# Substitutions in a minibinder against a DUF2218 protein

The target was a DUF2218 domain-containing protein from Vogesella, possibly a single domain of it. Its site was mostly helical, combining lysines and arginines with histidines and hydrophobic side chains.

Target sequence: MIHYHALVATPHAGTYLFKLCKHFARKVPVEFDAQRGQVCFPYGNCVLESDAAGLRLRSSGESLAQVQQVMAVLDSHLALITRQAPLQIVWQPD

Starting binder, 77 residues: SLIDEETEKLVDELAEAKKSGEITEDEALKIAAKFYLANGGKMRVLDRLAKEFIKRKGVFDYEDEDEAAMSIIDMAQ

Here is the predicted structure of the unmutated complex.
Amino acid sequence: MIHYHALVATPHAGTYLFKLCKHFARKVPVEFDAQRGQVCFPYGNCVLESDAAGLRLRSSGESLAQVQQVMAVLDSHLALITRQAPLQIVWQPD
Amino acid sequence: SLIDEETEKLVDELAEAKKSGEITEDEALKIAAKFYLANGGKMRVLDRLAKEFIKRKGVFDYEDEDEAAMSIIDMAQ
Repeated sequence: MIHYHALVATPHAGTYLFKLCKHFARKVPVEFDAQRGQVCFPYGNCVLESDAAGLRLRSSGESLAQVQQVMAVLDSHLALITRQAPLQIVWQPD
Repeated sequence: SLIDEETEKLVDELAEAKKSGEITEDEALKIAAKFYLANGGKMRVLDRLAKEFIKRKGVFDYEDEDEAAMSIIDMAQ
């Protein structure tokens, strides 16, 4: 398993977690509450956590290509949600 | 603006076609995604498409503009 993580500093982490998880739940298995979500893509996983520091993301996959696909999906969807004041995810390998 | 008028007209046409059973919701999203790409993939066009979809609750039942925008983008891929 290859893992990448990020912290997106924002006071709106709970809102973003909810919007992302609710959207993805239409297409893939998702379990979430107000503080944590897990999204099970066919190609990998993403765990989302909301706390005072912001939105914490952990993406994983069996290959670099797979985890890159998870990260690309998160990048594009957060960019849409934050389009009025763009936030960028800076992924770091574990 | 002209692109705003074209966007509103497109979504009106999609809503009528969906109501008549001529197209499905997914087909409507694909046409909207193609329109977005044909207009340079500009975020302002996507934002207007999402707003027009939201105006037509009962035909397109998205919770908010963010959900509509994400649904359109998913079809552009």

All structures and effects on binding were computed from predicted complexes, not measured. Each mutant was built from and compared with the reference, the best design up to that point.

## Glutamine in place of Met43

Met43, in the binder's third helix, rested against target Leu80 and Arg83. Introduced into the starting design, glutamine produced a large predicted gain in binding, and this mutant became the reference. Gln43 touched only Arg83, while binder Asp74 gained contact with target Lys27. A neutral polar side chain may have suited the charged surroundings better.

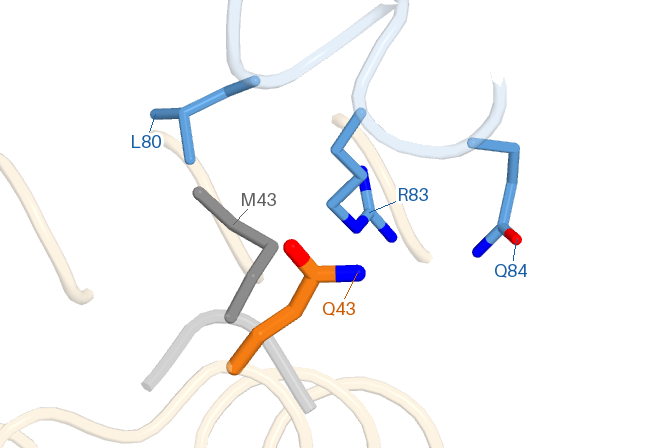
Glutamine (orange) in place of Met43 (gray), with target Leu80, Arg83 and Gln84 (blue). The close-ups each come from a single predicted structure, whose polar contacts are dashed; only those that persist from model to model count as bonds in the text.

## Tyrosine in place of Met70, arginine in place of Ile73

In the binder's fourth helix, Met70 nestled among target His23, His77, Leu80 and Ile81, and Ile73 touched Leu80. With both substitutions, the binder was predicted to hold the target far less firmly. No reliable pose emerged; bulk or charge may have disrupted the packing.

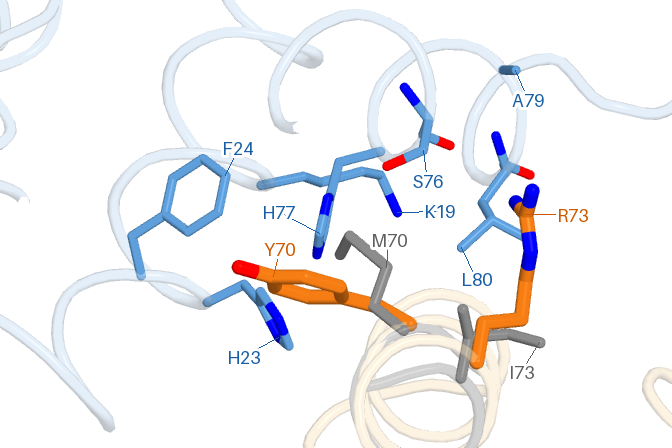
Tyrosine and arginine in place of Met70 and Ile73, overlaid on the earlier pose near target His23, His77 and Leu80.

## Tyrosine in place of Glu63, asparagine in place of Asp66

Binder Glu63 formed a salt bridge with target Lys22, and Asp66 with target Lys19 and Arg83. In predicted binding, the mutant was far inferior to the reference. Tyr63 lay against target Phe18 and Lys22, and Asn66 hydrogen-bonded to Arg83, apparently poor compensation for the lost charge pairs.

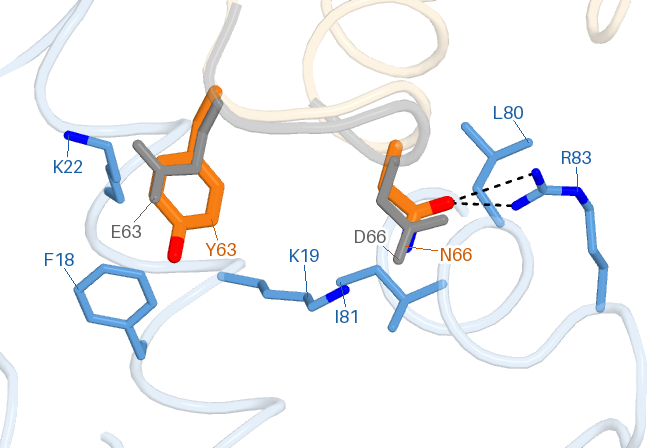
Tyrosine and asparagine in place of Glu63 and Asp66, near target Phe18, Lys19, Lys22 and Arg83.

## Valine in place of Met70

Binder Met70 spanned target His23, His77, Leu80 and Ile81. Valine produced a large loss in computed binding. It missed Ile81 but kept the other partners, suggesting that methionine's reach and flexibility mattered.

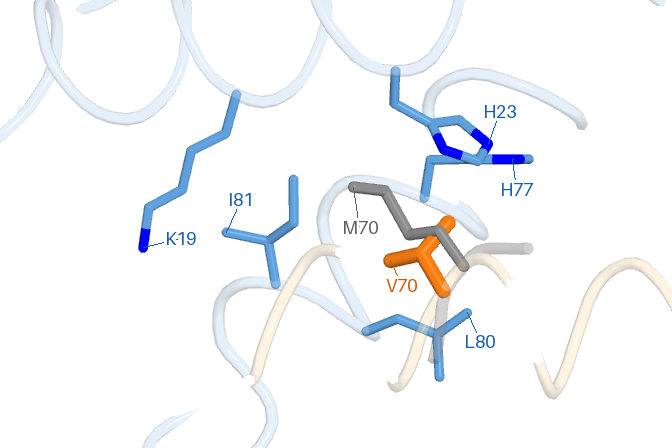
Valine in place of Met70, near target His23, His77, Leu80 and Ile81.

## Glutamate in place of Asp47

Asp47, in the binder's third helix, paired with target Arg83. With glutamate, the modelled binder held the target less firmly. The salt bridge survived and contacts appeared elsewhere, but binder Asp74 lost target Lys27. The longer side chain perhaps shifted the fit.

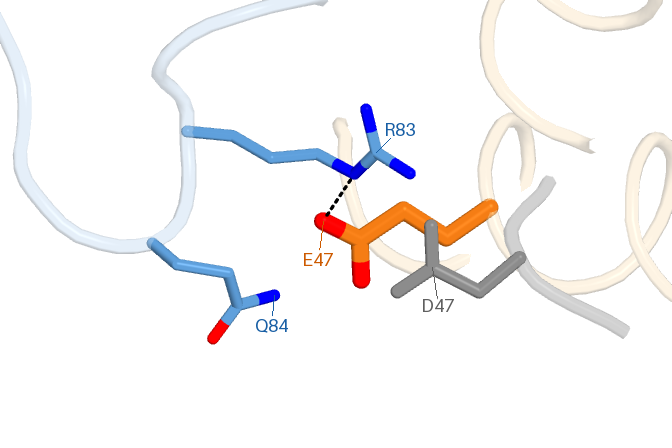
Glutamate in place of Asp47, near target Arg83 and Gln84.

## Tryptophan in place of Tyr62, threonine in place of Glu67

The binder's loop residue Tyr62 leaned on target Arg26, with which helical Glu67 formed a salt bridge. The substitutions made predicted binding far inferior to the reference's. Trp62 still met Arg26, whereas Thr67 only grazed target Lys19 and His23. Either substitution could have been responsible.

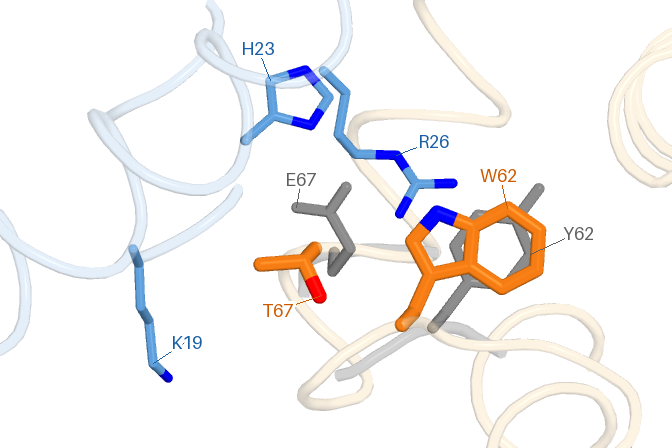
Tryptophan and threonine in place of Tyr62 and Glu67, near target Lys19, His23 and Arg26.

## Glutamate in place of Tyr62, serine in place of Asp66

Binder Tyr62 touched target Arg26, while Asp66 bridged target Lys19 and Arg83. Together, the substitutions brought a large predicted loss in binding. Glu62 paired with Arg26, but Ser66 scarcely reached the target. Removing Asp66's charge was again a plausible cause, though never tested alone.

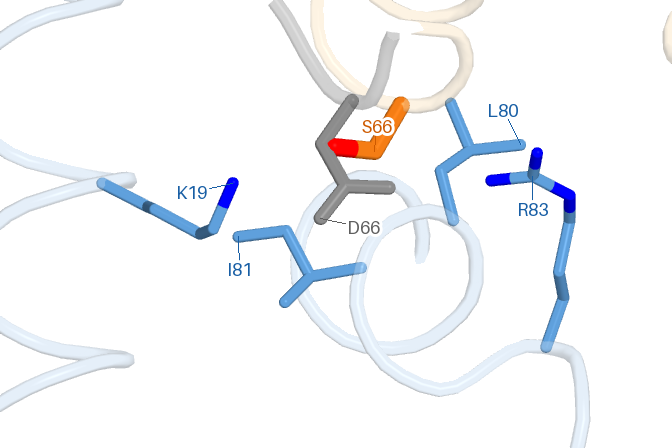
Serine in place of Asp66, near target Lys19, Ile81 and Arg83.

## Glycine in place of Asp74

Binder Asp74 hydrogen-bonded to target His23 and His77 and paired with Lys27. With glycine, the binder was expected to hold the target far less firmly. It could not be placed with confidence, probably because glycine removed those bonds and loosened the fourth helix.

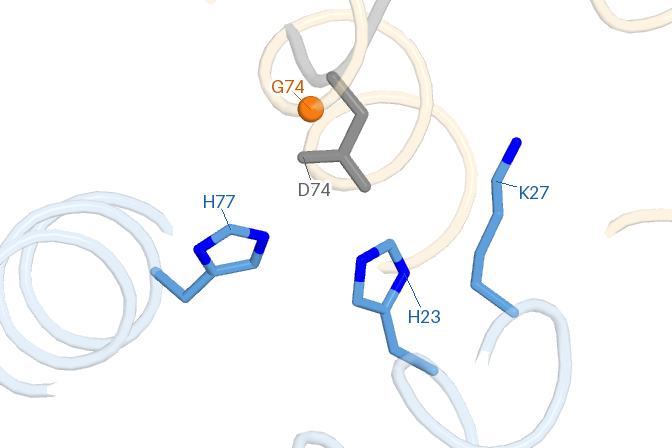
Glycine in place of Asp74, near target His23, Lys27 and His77.

## Proline in place of Asp61, serine in place of Glu67

The binder's loop residue Asp61 brushed target Arg26, the partner of binder Glu67. In predicted binding, the mutant was about on par with the reference and was not kept. Pro61 skimmed Arg26, and Ser67 skimmed target His23. The lost salt bridge seemed dispensable, unless proline compensated.

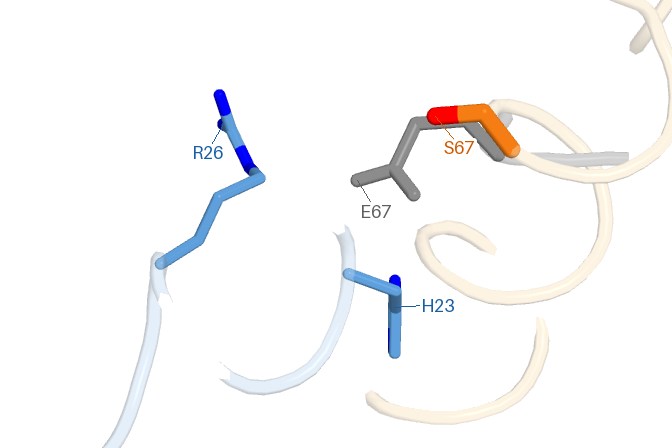
Serine in place of Glu67, near target His23 and Arg26.

## Glutamine in place of Glu67, asparagine in place of Ser71

Binder Glu67 paired with target Arg26; Ser71, a helical turn away, lightly touched target His23 and Arg26. Introduced into the reference, the pair lowered computed binding. Asn71 hydrogen-bonded to target His23 and Lys27, while Gln67 made only glancing contact. The contacts did not single out a cause.

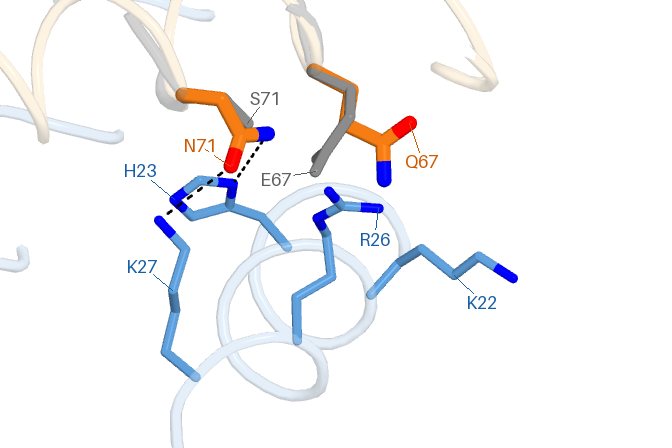
Glutamine and asparagine in place of Glu67 and Ser71, near target His23, Arg26 and Lys27.

## Histidine in place of Glu67

Here binder Glu67, the partner of target Arg26, changed alone. With histidine, the modelled binder held the target far less firmly. His67 hydrogen-bonded to the backbone of target Lys19 and pressed against Lys22 and His23. Since the serine mutant was tolerated, the ring's bulk may have mattered beyond the lost charge.

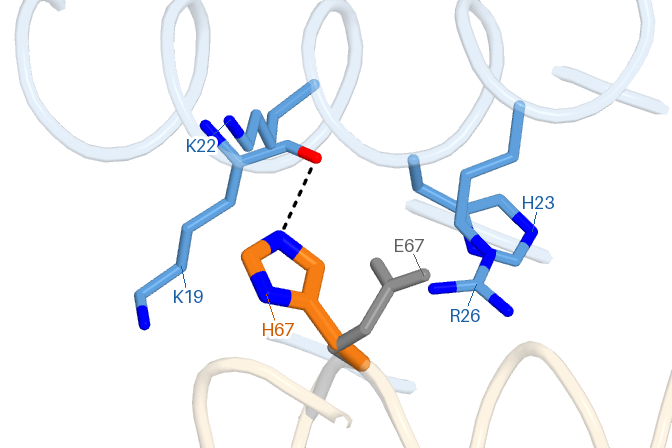
Histidine in place of Glu67, near target Lys19, Lys22, His23 and Arg26.

## Lysine in place of Gln43

Binder Gln43 lay against target Arg83. Lysine made the binder inferior to the reference in predicted binding. It kept that contact, probably at the cost of charge repulsion, and binder Tyr62 lost its packing against target Arg26.

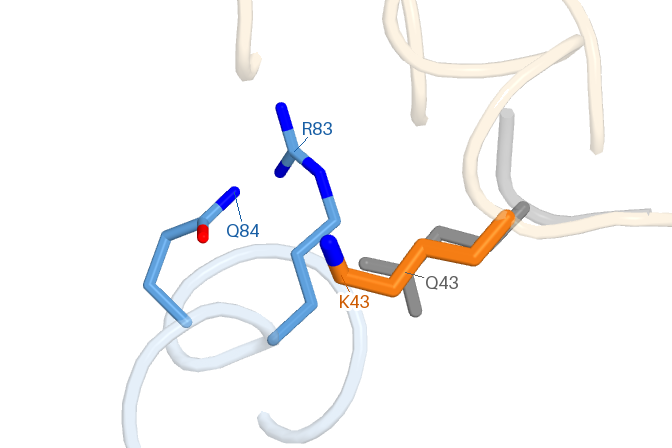
Lysine in place of Gln43, near target Arg83 and Gln84.

## Glutamate in place of Asp64, threonine in place of Met70

The binder's loop residue Asp64 paired with target Lys19, and Met70 sat among target His23, His77, Leu80 and Ile81. The substitutions produced a large predicted loss in binding. No dependable pose remained. The valine result suggested that shortening Met70 contributed.

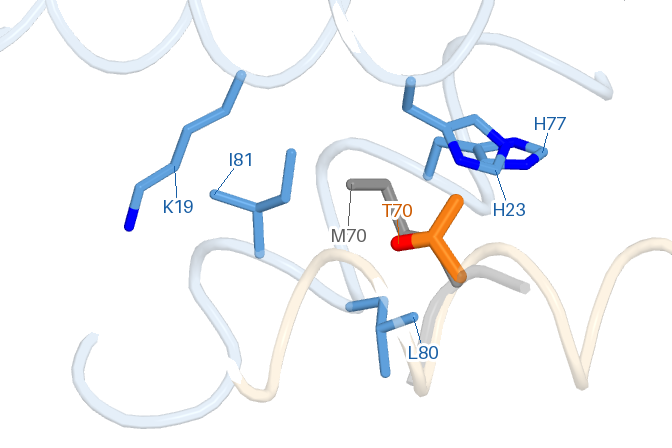
Threonine in place of Met70, near target His23, His77, Leu80 and Ile81.

## Alanine in place of Ile54, aspartate in place of Glu67

Ile54, in the binder's third helix, had no lasting target contact; Glu67 paired with target Arg26. With both substitutions, the binder was predicted to hold the target far more firmly, and it became the reference.

Asp67 kept the salt bridge and added a hydrogen bond to target His23. Binder Asp61 gained a backbone hydrogen bond with Arg26, while Glu63 lost its salt bridge to target Lys22. The shorter acid may have fitted more closely, but alanine's contribution could not be separated.

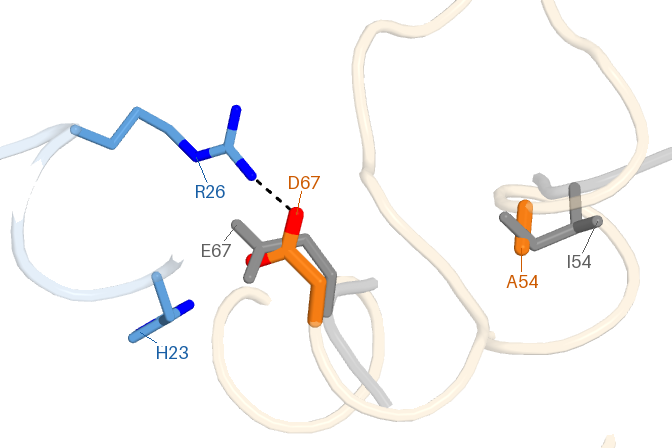
Alanine and aspartate in place of Ile54 and Glu67, with target His23 and Arg26.

## Lysine in place of Asp61

Binder Asp61 now shared a backbone hydrogen bond with target Arg26. Lysine left predicted binding roughly on par with the reference and was not kept. Lys61 only grazed Arg26, but binder Ser71 gained a hydrogen bond to that arginine, possibly compensating.

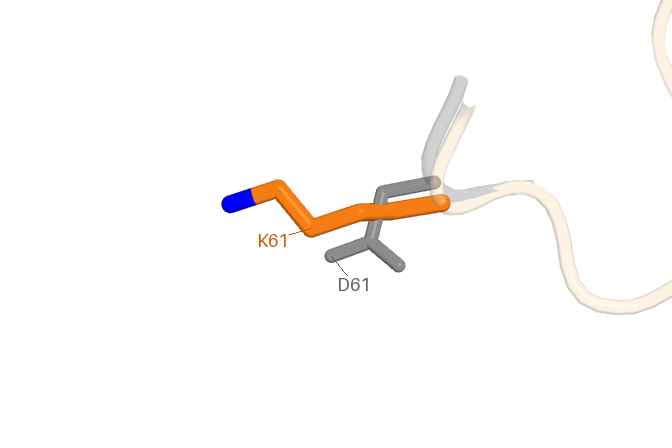
Lysine in place of Asp61, with no target residue near enough to draw.

## Valine in place of Ile23

Ile23, in a binder loop, made no consistent target contact. Valine produced essentially no net change in computed binding and was not kept. Although binder Ser71 gained a hydrogen bond to target Arg26, Val23 stayed off the interface, which likely explained the tolerance.

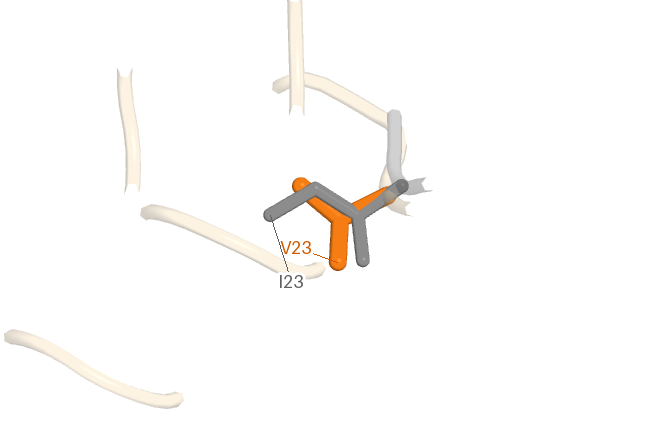
Valine in place of Ile23, with no target residue near enough to draw.

## Asparagine in place of Asp67, proline in place of Asp74

Binder Asp67 engaged target His23 and Arg26, and Asp74 bonded to target His23 and His77. With these substitutions, the modelled binder held the target far less firmly. Asn67 made faint contact and Pro74 none that persisted. Proline, lacking a backbone amide hydrogen, may also have distorted the helix.

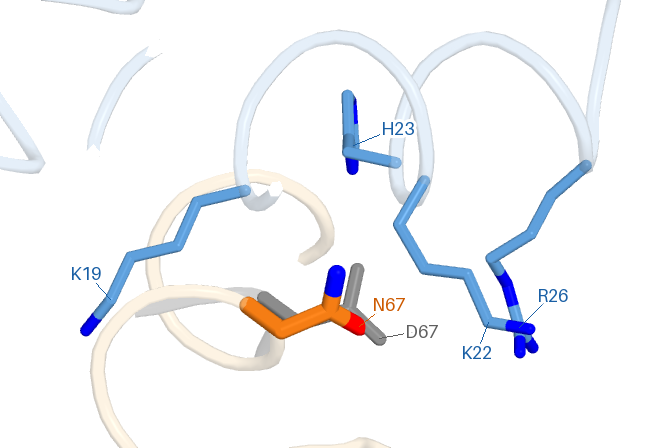
Asparagine in place of Asp67, near target Lys19, Lys22, His23 and Arg26.

## Glycine in place of Asp64, glutamate in place of Asp74

Binder Asp64 paired with target Lys19, and Asp74 linked target His23 and His77. In predicted binding, the mutant was far inferior to the reference. Glu74 kept both hydrogen bonds and paired with target Lys27, while Gly64 lost contact. The missing charge, a looser loop or the longer acid could each have contributed.

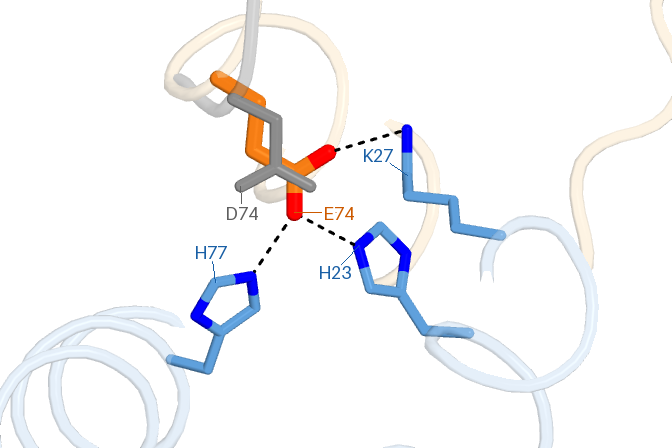
Glutamate in place of Asp74, near target His23, Lys27 and His77.

## The final design and the target's preferences

The best design carried glutamine in place of Met43, alanine in place of Ile54 and aspartate in place of Glu67. Its interface was confidently modelled, and its predicted binding far exceeded the starting design's.

Final sequence: SLIDEETEKLVDELAEAKKSGEITEDEALKIAAKFYLANGGKQRVLDRLAKEFAKRKGVFDYEDEDDAAMSIIDMAQ

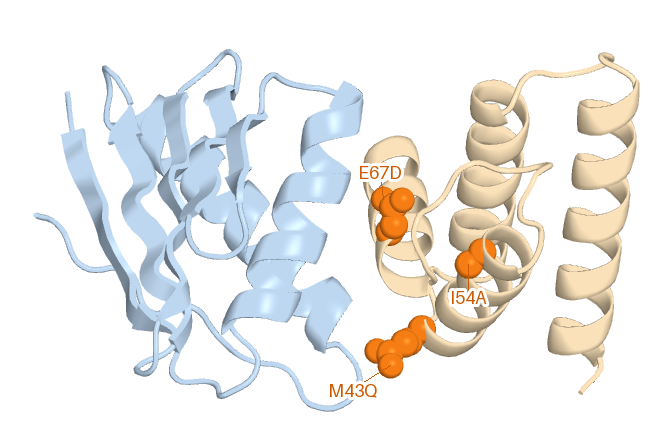
The final complex, with the target pale blue, the binder pale orange and the substituted side chains as orange spheres.

The predictions favored an acidic binder face around a hydrophobic anchor. Long, flexible Met70 covered target His23, His77, Leu80 and Ile81, with binder Ile73 alongside. Short acids on the binder surrounded it: Asp67 met target His23 and Arg26, Asp74 the two histidines, Asp64 and Asp66 target Lys19, and Asp47 and Asp66 target Arg83. Neutral, polar glutamine was preferred at binder position 43, while positions 23 and 61 tolerated the changes tried.

Single substitutions in the binder argued against valine at 70, glycine at 74, histidine at 67, lysine at 43 and a longer acid at 47. The predictions also disfavored removing the acids at 64 and 66, although that evidence came only from paired substitutions.